User: I'd like to work through a minibinder against a bacteriocin immunity protein from Lactiplantibacillus, one mutant at a time. Here are the two chains.
Target: MQNEVKGIVSELTQDFMGSKVTGSAEIKAALQQVAERLATQKEVDLVLVDRLANYITYTVFINKIRLTRTQNLLLSQLMSIGRTSSIEGSFREHRFDASKFE
Starting binder: MSEETRRRLEEIFRELDEVEEKGEGDPNVSLLIRFLAKQILESGASPETKKEVRELLKKSNLRSSNPRVQKLLDRVKEIVS
How does the starting design sit?

Model: Its second helix does most of the work. In the model, Phe35 lies among the target's Asn54, Thr57, Tyr58, Phe61, Met79 and Phe91, while Leu31 packs against Asn72, Leu75, Ser76 and Met79. Leu32 and Leu36 touch Phe61. Lys38 pairs with Asp50 and hydrogen-bonds to Asn54, and Asn28 reaches the backbone of Leu67. Helix 1 adds Phe13 on Arg83 and Glu20 on Ser76; helix 3 adds Leu56 and Ser60 on Phe61. All of this, and every verdict below, is computed by structure prediction, not measured in a laboratory.

User: Start with glutamate 15 to lysine, on helix 1. Glu15 has no steady target contact. If you tried it, what outcome for binding would you anticipate?

Model: Essentially no change is predicted, so the starting design remains the working design. Lys15 doesn't reach the target either. Nearby, Glu20 loses its hydrogen bond to Ser76 while Asn28 gains one to Asn72. The charge reversal probably matters little because it happens away from the interface.

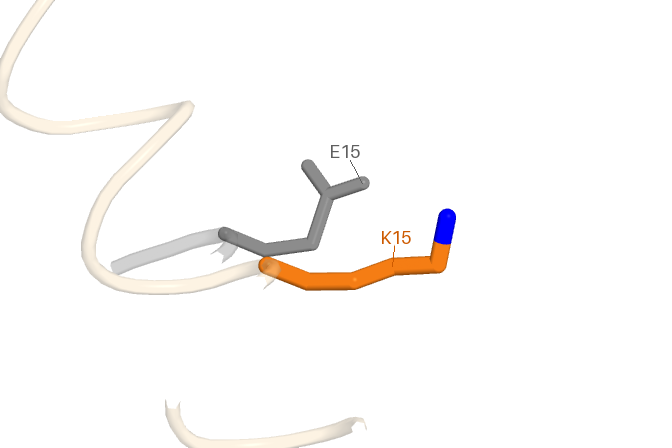
Glutamate 15 to lysine, old side chain gray and new one orange, with no target residue (blue) close enough to be drawn. Each close-up shows one of several predicted models, with close polar atoms joined by dashes; the text goes by what most predictions agree on, which may be fewer bonds.

User: Next, serine 81 to glutamine, in the loop at the chain's end. Ser81 touches nothing on the target. Is the substitution harmful or helpful?

Model: Neither; the prediction is roughly neutral, and the working design stands. Gln81 finds no steady contact, so its extra length and polarity seem to have nothing to act on.

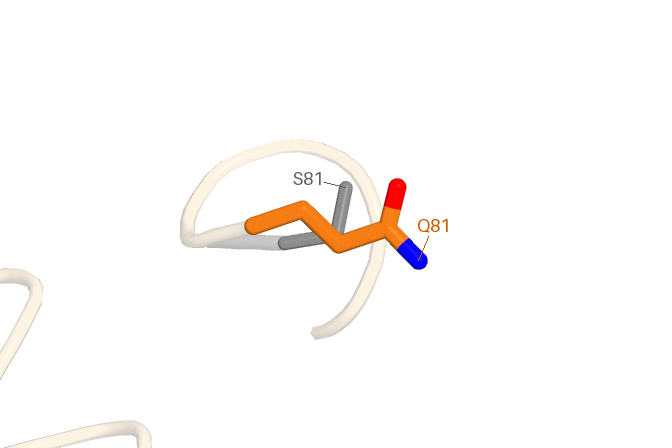
Serine 81 to glutamine, with no target residue close enough to be drawn.

User: Now a fourfold mutant: glutamate 20 to leucine, lysine 38 to methionine, leucine 41 to tyrosine and glutamate 52 to arginine. The old residues touch Ser76; Asp50, Asn54 and Met79; Arg83; and Phe91, in that order. Is predicted binding lower or higher?

Model: Much lower, so the mutant is dropped. The model no longer places this binder reliably, which leaves no new contacts to read. Methionine can't replace lysine's charge opposite Asp50, and that may contribute, but the four substitutions came together and the blame can't be divided.

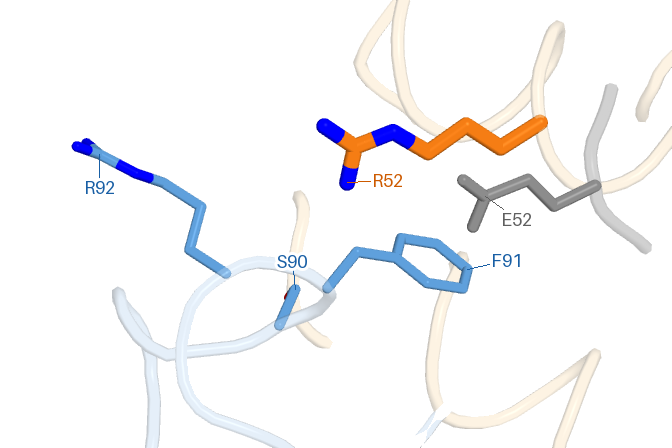
Glutamate 52 to arginine, one of four substitutions, near the target's Ser90, Phe91 and Arg92.

User: Lysine 59 to isoleucine, on helix 3? Lys59 has no steady target contact. Does the change cost us anything?

Model: No cost is predicted; binding holds, and the working design is unchanged. Ile59 also stays clear of the target, so swapping a charge for a greasy side chain probably goes unnoticed there.

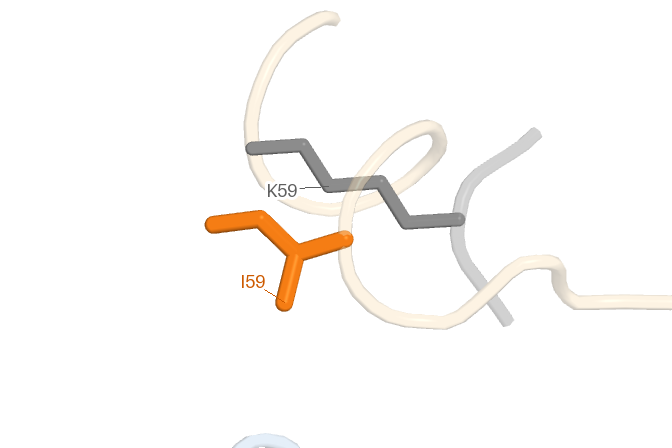
Lysine 59 to isoleucine, with no target residue close enough to be drawn.

User: Then threonine 5 to isoleucine, near the start of helix 1, where Thr5 makes no steady contact. Rank it against the working design.

Model: Neither leads; they look equivalent in the prediction, and the reference is kept. Ile5 touches nothing on the target, so the added hydrophobic bulk likely has no partner.

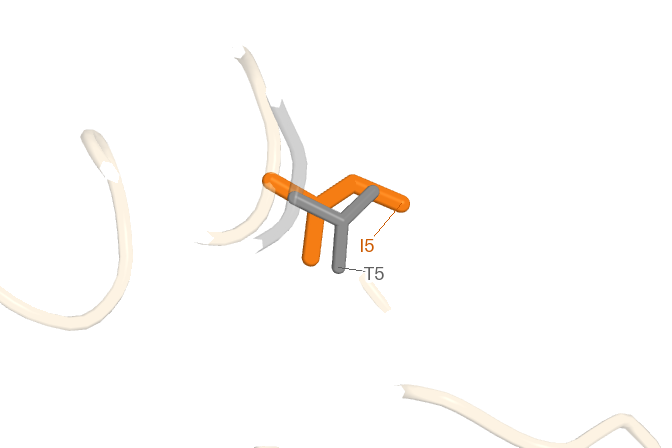
Threonine 5 to isoleucine, with no target residue close enough to be drawn.

User: Take glutamate 52 to aspartate on its own. Glu52, on helix 3, packs against Phe91. What would you anticipate?

Model: Essentially no change in predicted binding, and no change of working design. Asp52 keeps the contact with Phe91. The substitution preserves the negative charge and shortens the side chain only a little, which may be why it is tolerated.

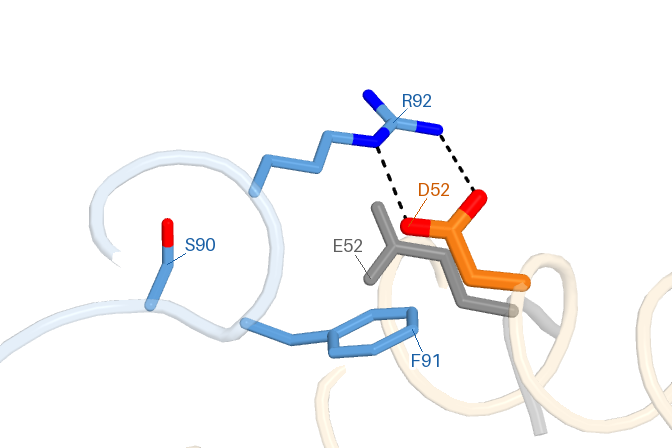
Glutamate 52 to aspartate, near the target's Ser90, Phe91 and Arg92.

User: Asparagine 66 to aspartate, in the loop before the last helix? Asn66 has no steady contact with the target. Harmful or helpful?

Model: Neither, according to the prediction, so the working design carries on. Asp66 is equally remote, and a new negative charge there seems to meet nothing that would reward or punish it.

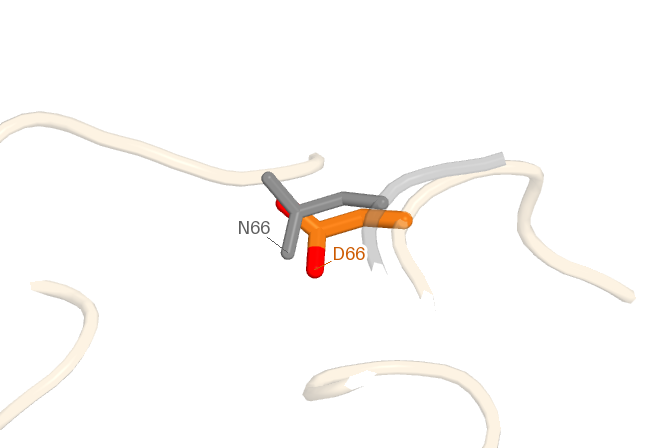
Asparagine 66 to aspartate, with no target residue close enough to be drawn.

User: Asparagine 28 to glutamine, at the beginning of helix 2. Asn28 packs against Arg66 and hydrogen-bonds to the backbone of Leu67. Is binding lower or higher afterwards?

Model: Higher, by prediction, and this mutant becomes the working design. Gln28 hydrogen-bonds to the backbone of both Ile65 and Leu67, and packs against Arg66, Leu67 and Asn72. Glutamine carries the same amide on a longer side chain, so the likely gain is reach. It comes despite small losses: Leu31 leaves Met79, and Gln39 leaves Phe91.

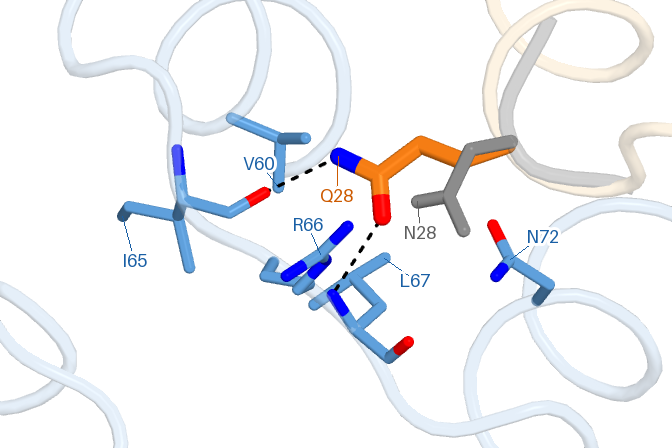
Asparagine 28 to glutamine, near the target's Val60, Ile65, Arg66, Leu67 and Asn72.

User: On that design, combine phenylalanine 13 to tyrosine, phenylalanine 35 to leucine, glutamate 52 to aspartate and leucine 56 to glutamate. Phe13 only grazes Arg83, Phe35 fills the pocket from Asn54 to Met79 and also meets Phe96, Glu52 is now free, and Leu56 packs against Tyr58 and Phe61. Does this cost us anything?

Model: Yes, a large loss of binding is predicted, and the working design stays put. The binder shifts. Leu35 keeps Asn54, Thr57 and Tyr58 but loses Phe61, Met79 and Phe96; Glu56 holds only Tyr58. Asp52 gains a salt bridge with Arg92, which doesn't rescue the mutant. Losing an aromatic ring at 35 and placing a charge at 56 are both plausible causes, not separable here.

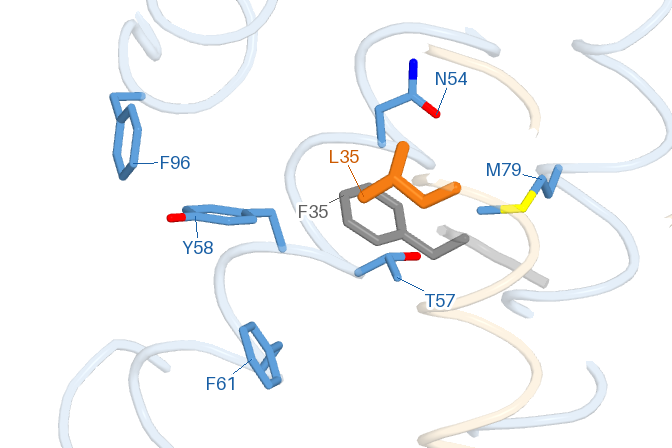
Phenylalanine 35 to leucine, one of four substitutions, near the target's Asn54, Thr57, Tyr58, Phe61, Met79 and Phe96.

User: Leucine 31 to phenylalanine, alone, in the middle of the helix 2 face. Leu31 packs against Asn72, Leu75 and Ser76. Which binds more strongly?

Model: The reference, by a wide margin in the prediction, so leucine stays. Phe31 touches Thr57, Leu75, Ser76 and Met79, but Asn72 is lost, as are Arg34's hydrogen bond to Ser76 and Phe35's contact with Tyr58. The larger ring probably fits poorly in a space that suits leucine.

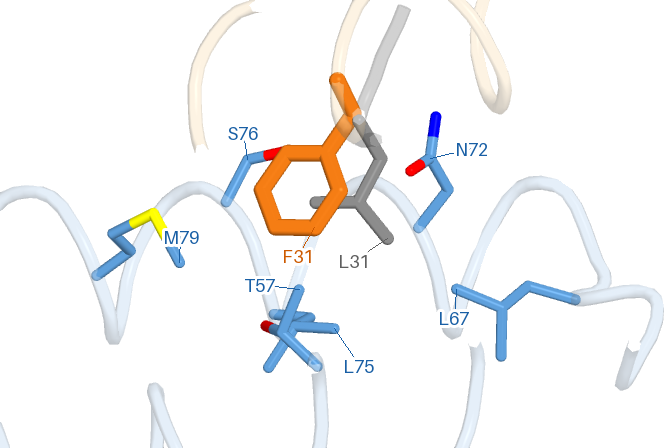
Leucine 31 to phenylalanine, near the target's Thr57, Leu67, Asn72, Leu75, Ser76 and Met79.

User: Another group: glutamate 20 to leucine, leucine 32 to phenylalanine, glutamine 39 to methionine and leucine 56 to methionine. Glu20 touches Leu73 and Ser76, Leu32 touches Phe61, Gln39 hydrogen-bonds to Asn54, and Leu56 packs against Tyr58 and Phe61. What would you anticipate?

Model: A steep decline in predicted binding; the mutant is set aside. Leu20 just brushes Leu73 and Ser76, Met39 trades Asn54 for Phe91, and Met56 keeps only Tyr58. Phe32 still meets Phe61, though Phe35 and Leu36 do not. Two polar side chains gave up hydrogen bonds for greasy ones, a possible factor, but no single substitution can be singled out.

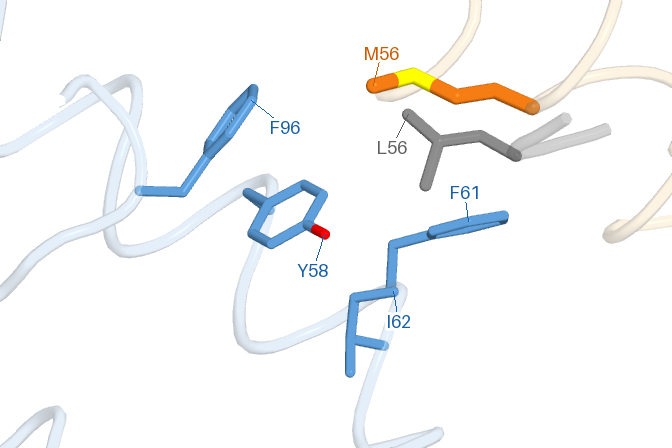
Leucine 56 to methionine, one of four substitutions, near the target's Tyr58, Phe61, Ile62 and Phe96.

User: How about glutamate 20 to aspartate, leucine 32 to lysine, isoleucine 33 to valine and arginine 63 to lysine together? Glu20 and Leu32 have the contacts just described; Ile33 and Arg63 have none. Harmful or helpful?

Model: Roughly neutral in the prediction, with no new working design. Asp20 keeps Leu73 but loses the hydrogen bond to Ser76, and Arg34 loses its own bond there. Lys32 still packs against Phe61, perhaps through the carbon part of its side chain. Residues 33 and 63 remain out of contact.

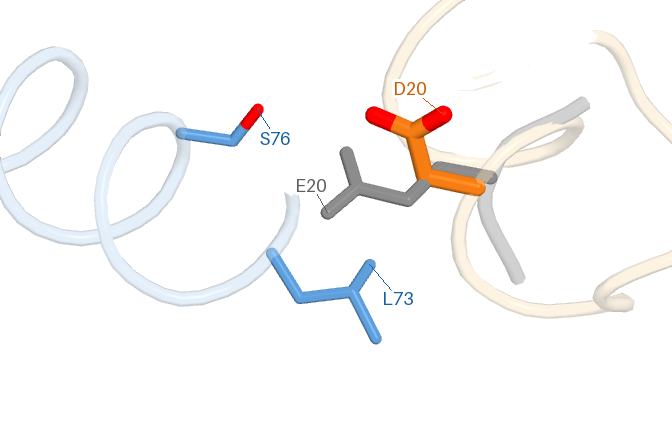
Glutamate 20 to aspartate, one of four substitutions, near the target's Leu73 and Ser76.

User: Phenylalanine 35 to alanine, lysine 38 to tryptophan, glutamate 42 to glutamine and glutamate 52 to glutamine. Phe35 sits in its pocket, Lys38 holds Asp50 and Asn54, Glu42 lies near the like-charged Asp50, and Glu52 is free. Lower or higher?

Model: Far lower, the prediction says, and the working design is retained. The binder moves. Ala35 barely reaches Thr57, Met79 and Phe91, and Trp38 packs against Arg83 instead of pairing with Asp50. Gln42 grazes Ser86 and Glu88, while Gln52 meets Arg92. Removing a large ring and a well-paired charge likely hurts, though the shares of each are unknown.

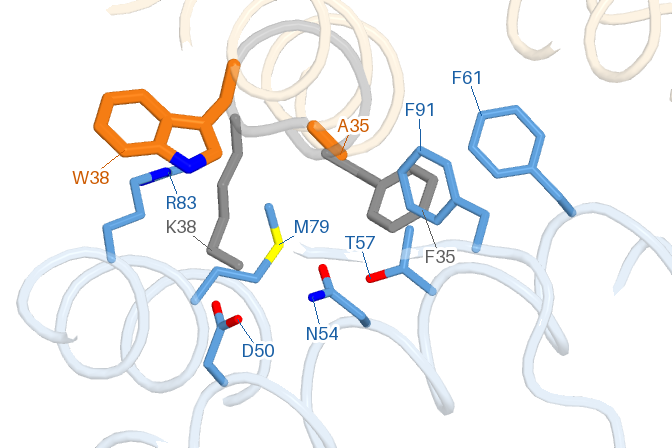
Phenylalanine 35 to alanine and lysine 38 to tryptophan, near the target's Asp50, Asn54, Thr57, Phe61, Met79, Arg83 and Phe91.

User: Glutamate 48 to tyrosine, at the start of helix 3? Glu48 has no steady target contact. Does it cost us anything?

Model: No cost is predicted, and no gain, so the reference remains. Tyr48 makes no steady contact either; even a large aromatic side chain seems unable to engage the target from there.

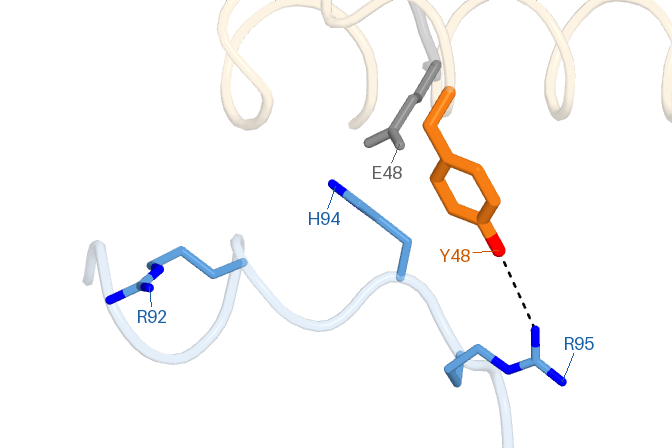
Glutamate 48 to tyrosine, near the target's Arg92, His94 and Arg95.

User: Leucine 32 to phenylalanine by itself, then. Leu32 packs against Phe61. How does it rank?

Model: The two look equivalent in the prediction, and leucine is kept. Phe32 holds Phe61 and adds Thr57 and Val60. Both side chains are hydrophobic, which may explain the tolerance, but the contacts don't show why the extra ones bring no benefit.

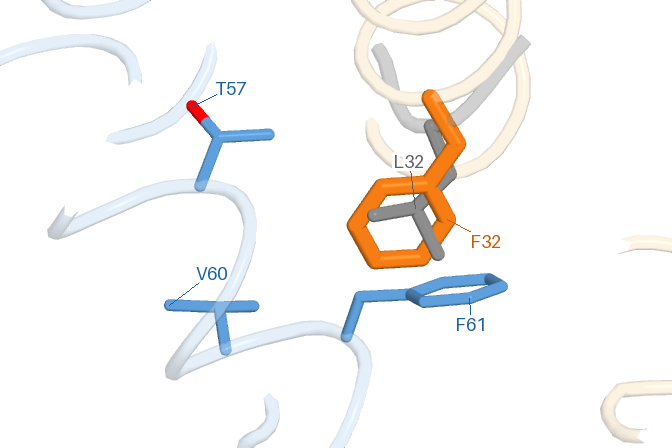
Leucine 32 to phenylalanine, near the target's Thr57, Val60 and Phe61.

User: Now glycine 23 to glutamate, proline 27 to alanine, leucine 41 to tyrosine and glycine 44 to glutamine. Gly23 grazes Arg69, Pro27 grazes Asn72, and Leu41 and Gly44 have no steady contact. What would you anticipate?

Model: An improvement is predicted, and this mutant becomes the working design. Glu23 forms a salt bridge with Arg69, Ala27 still grazes Asn72, Tyr41 brushes Ile87, and Gln44 touches nothing. Asp26 also pairs with Arg66, and Gln28 adds a hydrogen bond to Asn72. Opposite charges meeting at Arg69 are a reasonable explanation, but the four substitutions were never separated.

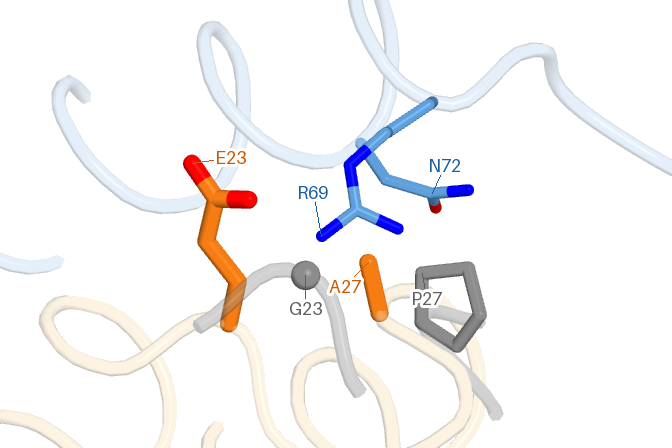
Glycine 23 to glutamate and proline 27 to alanine, two of four substitutions, near the target's Arg69 and Asn72.

User: On this new background, try leucine 31 to phenylalanine. Leu31 now packs against Thr57, Asn72, Leu75 and Ser76. Harmful or helpful?

Model: Harmful, and strongly so in the prediction; the working design keeps leucine. Phe31 gains Met79 but loses Asn72, and the binder shifts. Phe13 leaves Arg83, Glu20 leaves Leu73, and Asp26 loses its salt bridge with Arg66. Excess bulk is again the likely problem.

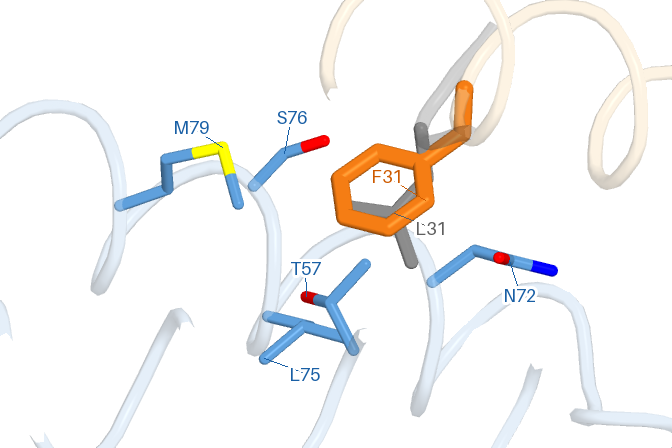
Leucine 31 to phenylalanine in the newer background, near the target's Thr57, Asn72, Leu75, Ser76 and Met79.

User: And phenylalanine 35 to methionine, alone? Phe35 packs against Asn54, Thr57, Tyr58, Phe61 and Met79. Is binding lower or higher?

Model: Much lower, by prediction, so phenylalanine stays. Met35 keeps Thr57, Tyr58 and Met79 but loses Asn54 and Phe61. Methionine is hydrophobic but not aromatic, and it probably can't fill the space the ring occupies. The salt bridge from Asp26 to Arg66 goes too.

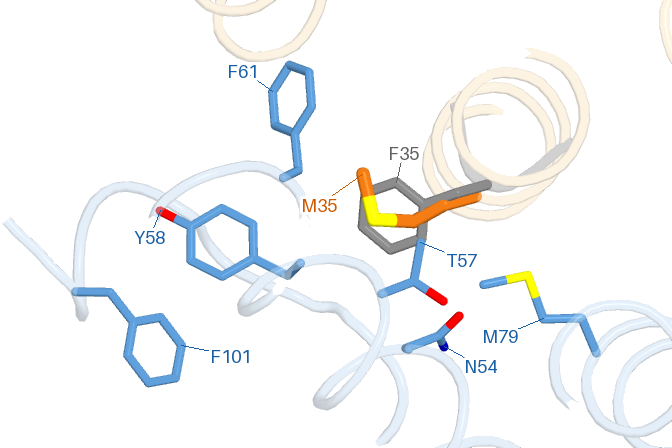
Phenylalanine 35 to methionine, near the target's Asn54, Thr57, Tyr58, Phe61, Met79 and Phe101.

User: Glutamine 28 to glutamate, leucine 31 to isoleucine, leucine 32 to phenylalanine and glutamate 42 to serine. Gln28 bonds to Asn72 and the backbone of Ile65 and Leu67, Leu31 and Leu32 pack as before, and Glu42 still sits near Asp50. Does this cost us anything?

Model: Yes, a large loss is predicted, and the working design is not replaced. Glu28 only grazes Arg66, Leu67 and Asn72, its hydrogen bonds gone. Ile31 loses Thr57, Phe32 keeps Phe61, and Ser42 bonds to the backbone of Ile87. The binder shifts as well. Losing glutamine's amide is a likely contributor, not a proven sole cause.

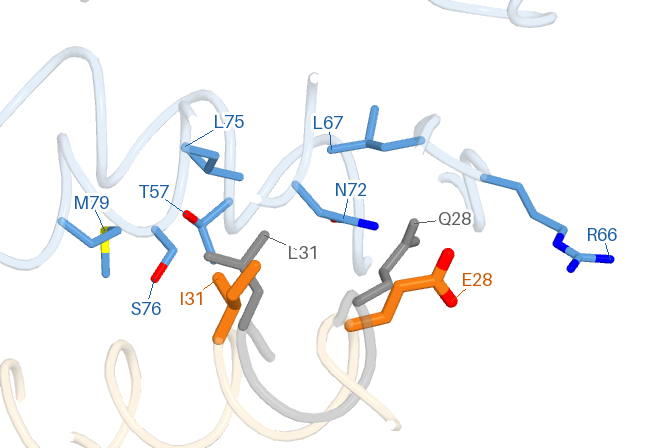
Glutamine 28 to glutamate and leucine 31 to isoleucine, near the target's Thr57, Arg66, Leu67, Asn72, Leu75, Ser76 and Met79.

User: So which design is best overall?

Model: The one carrying glutamine 28 plus glutamate 23, alanine 27, tyrosine 41 and glutamine 44. It is predicted to bind far better than the starting design.
Best design: MSEETRRRLEEIFRELDEVEEKEEGDAQVSLLIRFLAKQIYESQASPETKKEVRELLKKSNLRSSNPRVQKLLDRVKEIVS

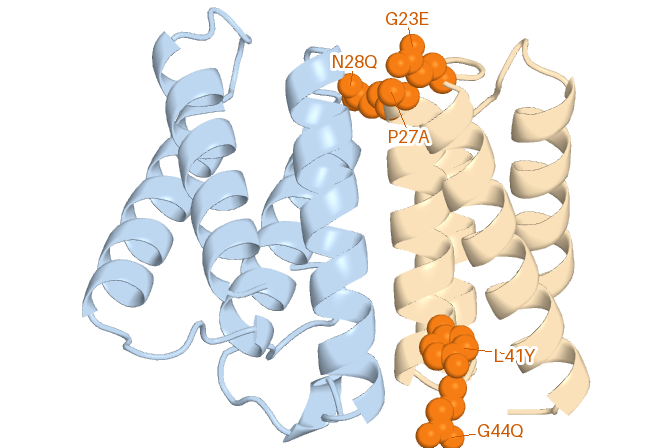
The whole complex, target pale blue and binder pale orange, with the side chains that differ from the start as orange spheres.

User: What does this target want from a binder?

Model: The predictions favor a helix 2 whose side chains match their surroundings closely. Position 35 wants phenylalanine: methionine alone is costly, and leucine and alanine appear only in failing groups. Position 31 wants leucine; phenylalanine fails twice on its own, and isoleucine fails in company. Position 28 wants glutamine, long enough to reach the backbone of Ile65 and Leu67; asparagine does less, and glutamate appears only in a failing group.

Position 32 is forgiving, since phenylalanine is neutral alone and lysine is neutral in a group. Keep lysine at 38, opposite Asp50, though its replacements were tested only alongside other changes. Near Arg66 and Arg69, acidic side chains at 26 and 23 look favorable, with the same caution about 23. Leucine at 56 is also the safer choice, on similarly mixed evidence.

Avoid oversized side chains at 31 and smaller or non-aromatic ones at 35. Expect little from positions 5, 15, 48, 59, 66 and 81, where the substitutions tried find no steady contact and leave predicted binding unchanged.